# Designing a nanobody against a DUF493 family protein

The surface this nanobody covers on its target, a DUF493 family protein from Bacteroidota, joins a partly charged N-terminal helix to a hydrophobic C-terminal tail, with a serine-bearing loop and a tyrosine nearby. The structures and effects on binding described here are a prediction model's presumably reasonable guesses, and none has been measured.

Target sequence: MTEDELKKFKEKLVETTTFPSVYMFKFIVPSEHRNIALVENLFEEEADIHTKESESGKYISITATQVAMNAEEILHIYKKASEVKGIIFL

Starting nanobody: QLQLVESGGGLVQAGGSMRLSCAASRNLFNYATGWHRQAPGKQRELVAKILADDIDYADSVKGRFTISRDNTKNTVYLQMNSLKVEDTAVYYCAANIGFLGESYWGQGTQVTVSS

Co-folded model of the target and the binder:
């Protein structure tokens, strides 16, 4: 994720969202238990998390829903998620 | 800014084959990438799409067209076999980055299938 992509994403969040808001995160990671755990640990314990394996079995789709109090909380999660090798943001 | 440049189009006889290339200005691994086409007087339609290892084809091209990606060359390919006159269209490369809701398009390459 580039600095330009982060800037555009922040602008989109501020323009389109009234906080606090329920936000849905959608990530795709390579299908390894470590990657699932790394992403799940980004969220609060009460987060609603669902996973689904891709048709090929090589990737896991992770959908997590939780309350965000501001755009910076969302950006922080995306920044930490970027540390997972091979992650895709939806 | 992501730039996409298509090449490989031209004139081909029905039953023939052609390969399209889409060169990107940066790595496409994290993008949903694919090919769309627009025939004269028709709406643009999805032909093939790749995201990670998942590939989808339009029903009209299944078994005849193959999408592939070379991440070392930042290039997406469309191999078109058993071409039909109804495959005549401008073919566009597209890339989508989902969390931004942004789509990037090439200028298009003409494919003409003659009988």
């Amino acid at each position: 994720m580039t600095e330009d992509e982060l800037k555009k994403f922040k602008e989109k969040l501020v323009e389109t969202t009234t906080f606090p808001s329920v936000y849905m995160f959608k990530f795709i990671v390579p299908s390894e238990h470590r990657n699932i755990a790394l992403v799940e640990n980004l969220f609060e314990e009460e987060a609603d998390i669902h996973t689904k394996e891709s048709e090929s079995g090589k990737y896991i789709s992770i959908t997590a829903t939780q309350v965000a109090m501001n755009a910076e909380e969302i950006l922080h999660i995306y920044k930490k998620a970027s540390e997972v090798k091979g992650i895709i943001f939806l | 800014q992501l730039q996409l440049v298509e090449s490989g189009g031209g004139l081909v006889q029905a039953g023939g084959s052609m390969r399209l290339s889409c060169a990107a200005s940066r790595n496409l691994f994290n993008y949903a990438t694919g090919w769309h086409r627009q025939a004269p007087g028709k709406q643009r339609e999805l032909v093939a799409k790749i995201l990670a290892d998942d590939i989808d084809y339009a029903d009209s091209v299944k078994g005849r067209f193959t999408i592939s990606r070379d991440n070392t060359k930042n290039t997406v390919y469309l191999q078109m076999n058993s071409l039909k006159v109804e495959d005549t269209a401008v073919y566009y490369c597209a890339a989508n980055i989902g969390f931004l809701g942004e789509s990037y398009w090439g200028q298009g390459t003409q494919v003409t299938v003659s009988s």

Numbering runs sequentially along each chain, without an antibody scheme. Every substitution is made in the incumbent, the best nanobody so far.

## Trial 1

Problem: In CDR1, F29 rests on target Y59 and G86; in CDR2, L51 meets target I88; in CDR3, F99 nestles among target M1, F9, Y78 and F89. What do F29A, L51F and F99W do?

Solution: They are predicted to be damaging, and no reliable pose emerges. Shrinking one contact while enlarging two may spoil the fit.

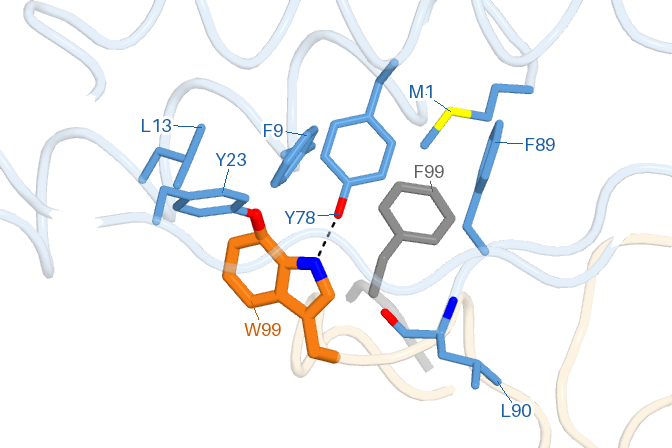
F99W near target M1, F9, Y78 and F89, with the old side chain gray, the new one orange and target residues blue. Dashes in these pictures mark polar contacts in a single prediction; some don't hold up in repeat predictions, and the text doesn't count them.

## Trial 2

Problem: Next to binder F99 and its hydrophobic pocket, L100 lies against target E5, K8 and F9. How do F99Y and L100D fare?

Solution: The prediction is damaging, with the binder's placement uncertain. Burying a hydroxyl could be costly, as could putting an acid near target E5.

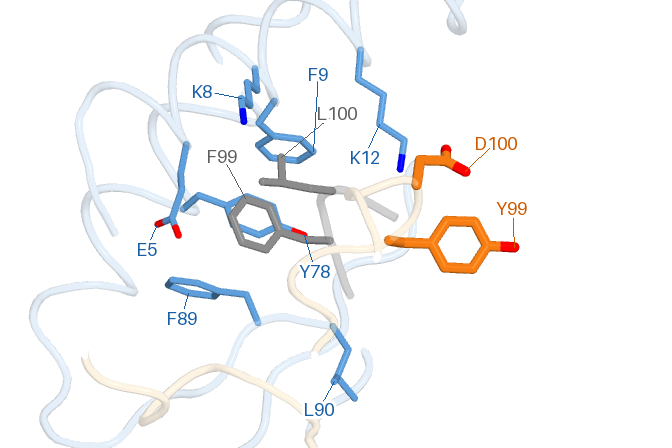
F99Y and L100D, laid onto the earlier pose, near target E5, K8, F9 and F89.

## Trial 3

Problem: In CDR3, I97 contacts target E5, while G98 grazes target F89 and L90. What follows from I97L and G98P?

Solution: The pair is predicted to be highly advantageous and is carried forward. L97 keeps the contact and P98 settles on target L90, though binder F29 leaves target Y59. Proline may both fill space and stiffen the loop, but its share is not isolated.

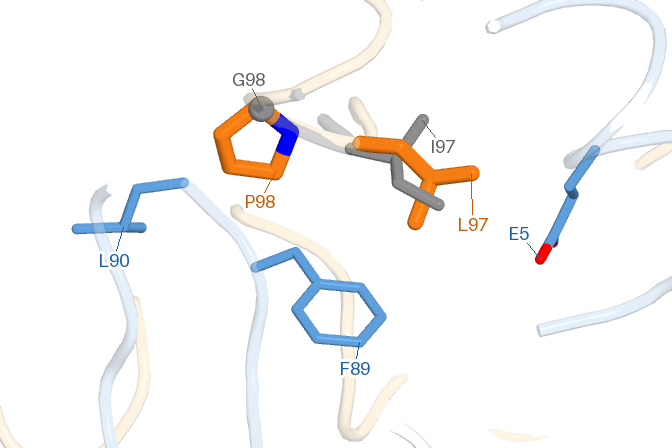
G98P and I97L beside target E5, F89 and L90.

## Trial 4

Problem: Binder F99 touches target M1, F9 and F89 and has a backbone hydrogen bond to K12; CDR3's Y104 brushes target K8. What about F99M with Y104A?

Solution: This is predicted to be severely damaging. M99 occupies the pocket without that bond, and binder F29, D53 and L97 each lose a contact. New contacts from binder R26 and N30 apparently cannot compensate.

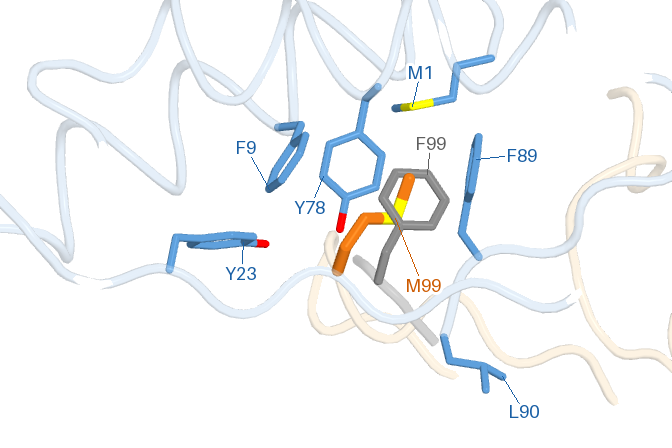
F99M among target M1, F9, Y78 and F89.

## Trial 5

Problem: Binder F29 now leans on target G86 and I88. How does F29I compare?

Solution: Predicted to be advantageous, it joins the incumbent. I29 keeps only the G86 contact, but binder N30 and F99 gain hydrogen bonds to the backbone of target I87 and F89, respectively, and binder L51 reaches target L90. A smaller side chain may let its neighbours settle against the tail.

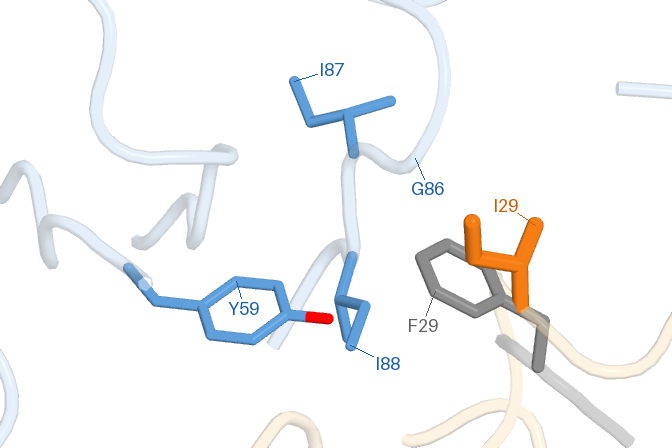
F29I near target Y59, G86, I87 and I88.

## Trial 6

Problem: Binder F99 fills its pocket and pairs backbones with target F89, while CDR3's S103 has no lasting contact. What do F99I and S103T bring?

Solution: Together they are predicted to be damaging. I99 adds target L90 but loses the backbone pairing, and binder L51 loses L90. T103 stays free, suggesting that position 99 is responsible.

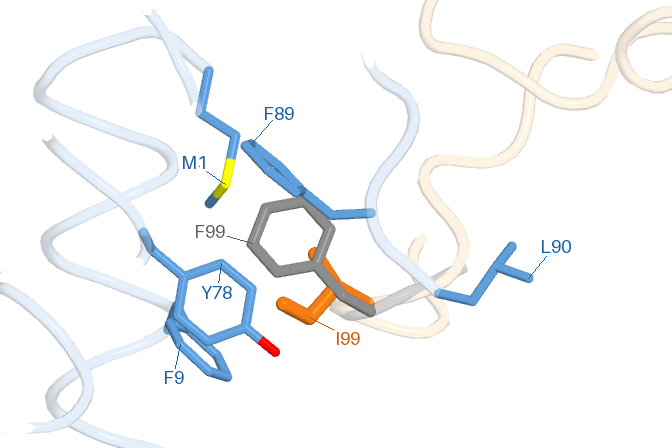
F99I among target M1, F9, Y78, F89 and L90.

## Trial 7

Problem: With binder F99 in that same pocket, what does F99I do alone?

Solution: It too is predicted to be damaging. The backbone pairing survives and binder Y104 bonds to target E5, but I99 gives up target M1 and takes over L90 from binder L51. The aromatic ring probably fits better in this setting.

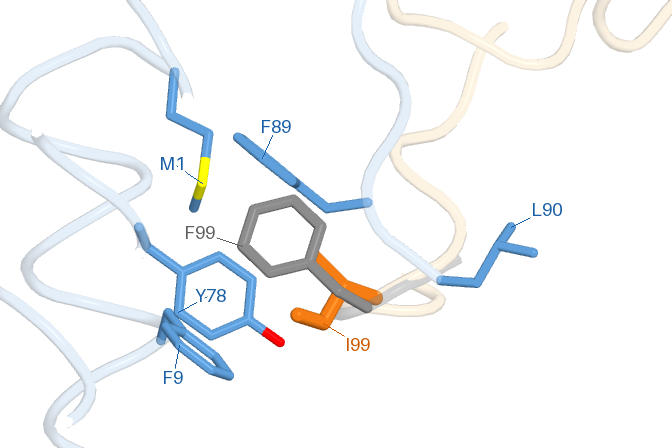
F99I with target M1, F9, Y78, F89 and L90.

## Trial 8

Problem: Binder A52, in CDR2, sits on target Y59; binder L97 meets target E5, and Y104 skims target K8. How do A52V, L97H and Y104E fare?

Solution: The set is predicted to be strongly damaging and yields no trustworthy pose. Valine might crowd target Y59, or glutamate might repel E5.

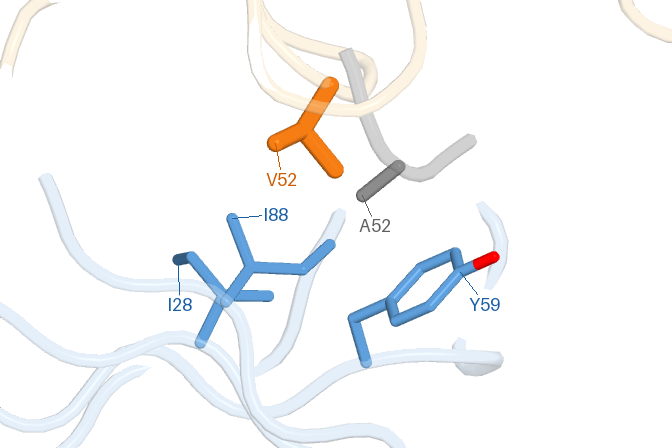
A52V near target I28, Y59 and I88.

## Trial 9

Problem: CDR1's Y31 hydrogen-bonds to target E5, and CDR2's D53 to target S54 and S56. What happens with Y31I and D53G?

Solution: A heavily damaging effect is predicted, with no dependable placement. Neither new residue can make those side-chain bonds, which plausibly loosens two anchors at once.

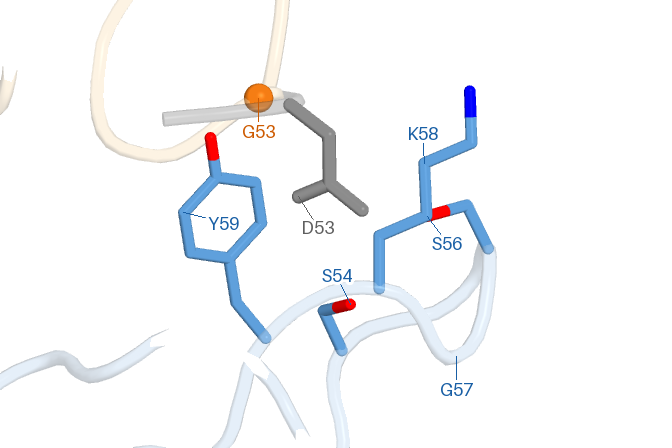
D53G, laid onto the earlier pose, beside target S54, S56 and Y59.

## Trial 10

Problem: Binder I29 touches target G86, and L100 lines target E5, K8 and F9. What comes of I29V and L100F?

Solution: Though both remain hydrophobic, the pair is predicted to be very damaging, leaving the pose unresolved. Phenylalanine may be too bulky against the helix, or valine too short for the tail.

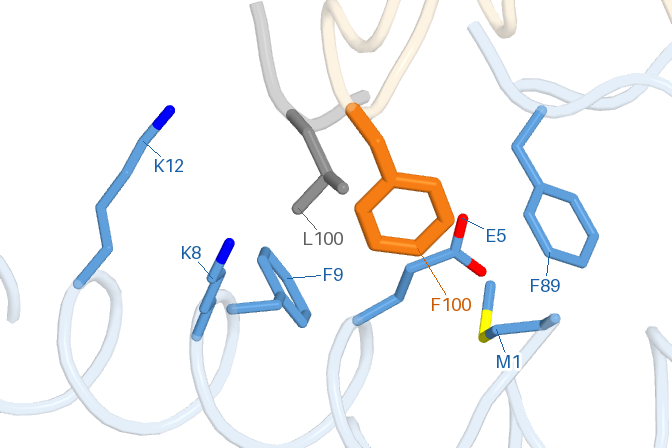
L100F near target E5, K8, F9 and K12.

## Trial 11

Problem: CDR2's D54 makes no consistent target contact. Does D54S matter?

Solution: It is predicted to be tolerated, with essentially no change, so the incumbent stays. The serine also finds no partner, which likely explains the indifference.

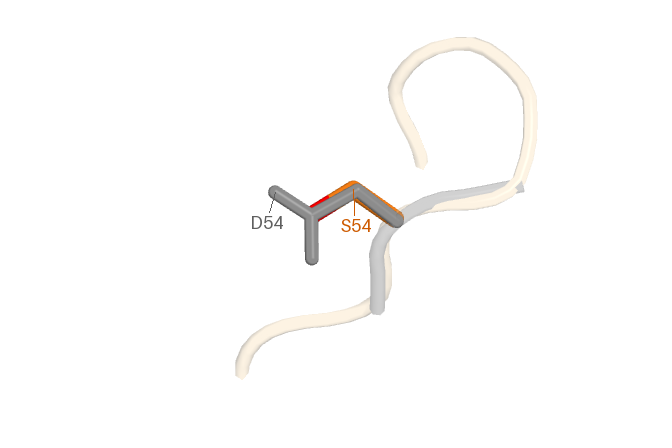
D54S, with no target residue close enough to draw.

## Trial 12

Problem: Binder L51 covers target I88 and L90, while binder A52 and L97 meet target Y59 and E5, respectively. What about L51D, A52V and L97V?

Solution: These are predicted to be severely damaging, and no convincing complex forms. A charge against the hydrophobic tail is one suspect, though either valine could contribute.

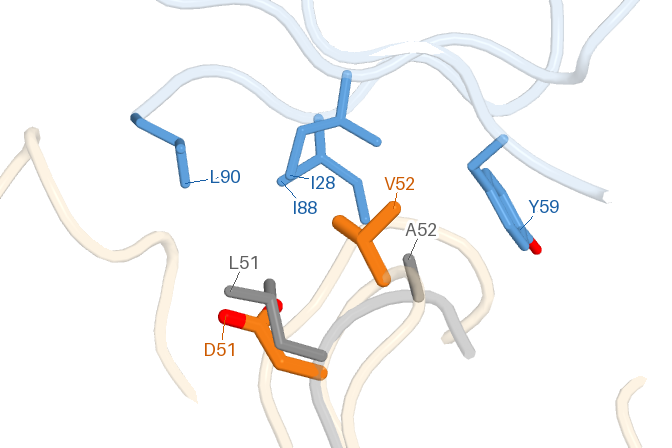
A52V and L51D, laid onto the earlier pose, near target Y59, I88 and L90.

## Trial 13

Problem: CDR3's N96 has no regular partner, while F99 holds the pocket around target F9 and F89. How does N96D with F99I perform?

Solution: The combination is predicted to be damaging. D96 stays unengaged, and I99 lacks target M1 and both backbone hydrogen bonds, which suggests a looser fit.

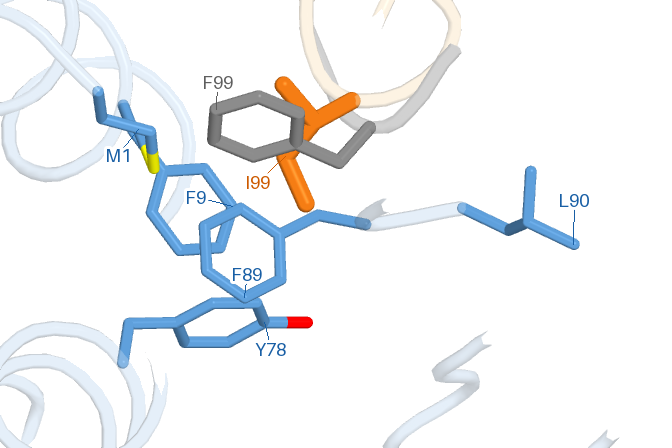
F99I beside target M1, F9, Y78, F89 and L90.

## Trial 14

Problem: CDR1's N30 bonds to the backbone of target I87; in CDR3, F99 occupies the pocket and E102 forms a salt bridge with target K8. What do N30M, F99I and E102D do?

Solution: The trio is predicted to be advantageous and is kept. M30 lies on target S82, I87 and F89, and I99 spans the pocket plus target L90, while D102 loses the bridge. Binder L97 reaches target M1, and binder Y104 bonds to target E5. Since F99I alone fares poorly, methionine's packing may drive the gain, but no variant isolates it.

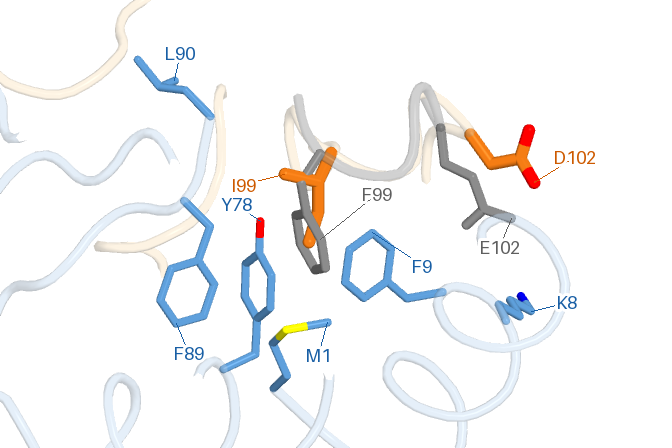
F99I and E102D near target M1, K8, F9 and F89.

## Trial 15

Problem: CDR1's R26 forms a salt bridge with target E5, and binder D53 bonds to target S54 and S56. How do R26K and D53M compare?

Solution: They are predicted to be strongly damaging. K26 merely grazes target T2, and M53 rests on target K58 and Y59. That packing seemingly cannot replace the lost polar links.

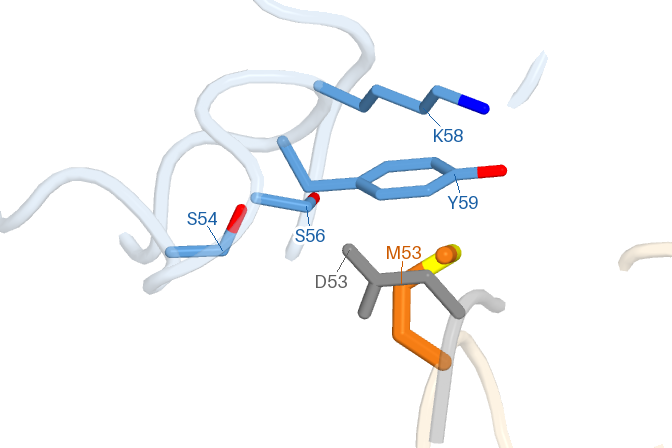
D53M beside target S54, S56, K58 and Y59.

## Trial 16

Problem: Neither CDR1's L28 nor CDR3's G101 steadily touches the target. What follows from L28I and G101D?

Solution: The prediction is advantageous, and both enter the incumbent. Binder I28 remains out of contact, but D101 forms a salt bridge with target K12, and binder D102 gains one with target K8. Matching the helix's two lysines with acids is the likely benefit.

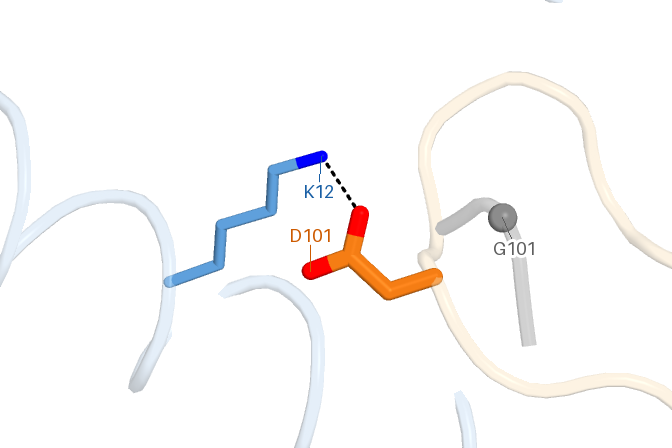
G101D beside target K12.

## Trial 17

Problem: Binder M30 rests on target F89, and P98 on target L90. What happens when M30N and P98G restore the starting residues?

Solution: The reversal is predicted to be highly damaging. N30 regains its bond to the backbone of target I87, but G98 only skims F89 and L90. Lost packing on the tail, perhaps with a floppier loop, may explain it.

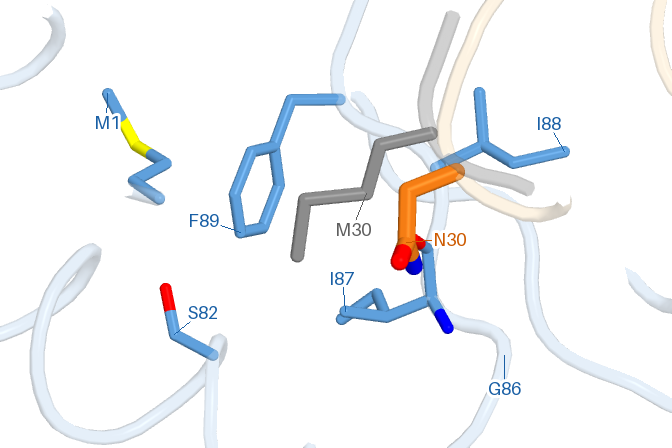
M30N near target S82, I87 and F89.

## What this target wants

The best design comes from trial 16 and is predicted to be far better than the start. It carries L28I, F29I, N30M, I97L, G98P, F99I, G101D and E102D.

Final nanobody: QLQLVESGGGLVQAGGSMRLSCAASRNIIMYATGWHRQAPGKQRELVAKILADDIDYADSVKGRFTISRDNTKNTVYLQMNSLKVEDTAVYYCAANLPILDDSYWGQGTQVTVSS

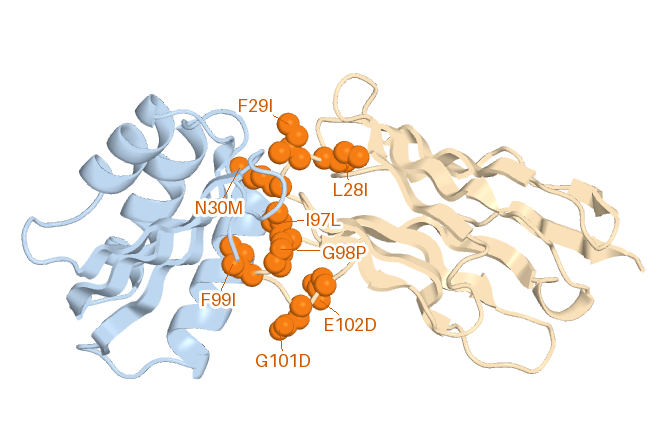
The final complex, with the target pale blue, the binder pale orange and side chains that differ from the start as orange spheres.

The predictions favor a hydrophobic CDR3 centre: L97 and L100 along the target's helix, P98 on target L90, and residue 99 among target M1, F9, Y78 and F89. Phenylalanine beats isoleucine there in a direct comparison, so isoleucine appears to need supporting substitutions. Binder I29, M30 and L51 cover the tail with nonpolar side chains, and the small A52 meets target Y59.

Around this centre they favor matched polar partners: binder D101 and D102 for target K12 and K8, binder R26, Y31 and Y104 for target E5, and binder D53 for target S54 and S56. They disfavor charges at binder positions 51 and 100, extra bulk at 51, 52, 99 and 100, and the loss of D53, although these warnings all come from substitutions made in combination.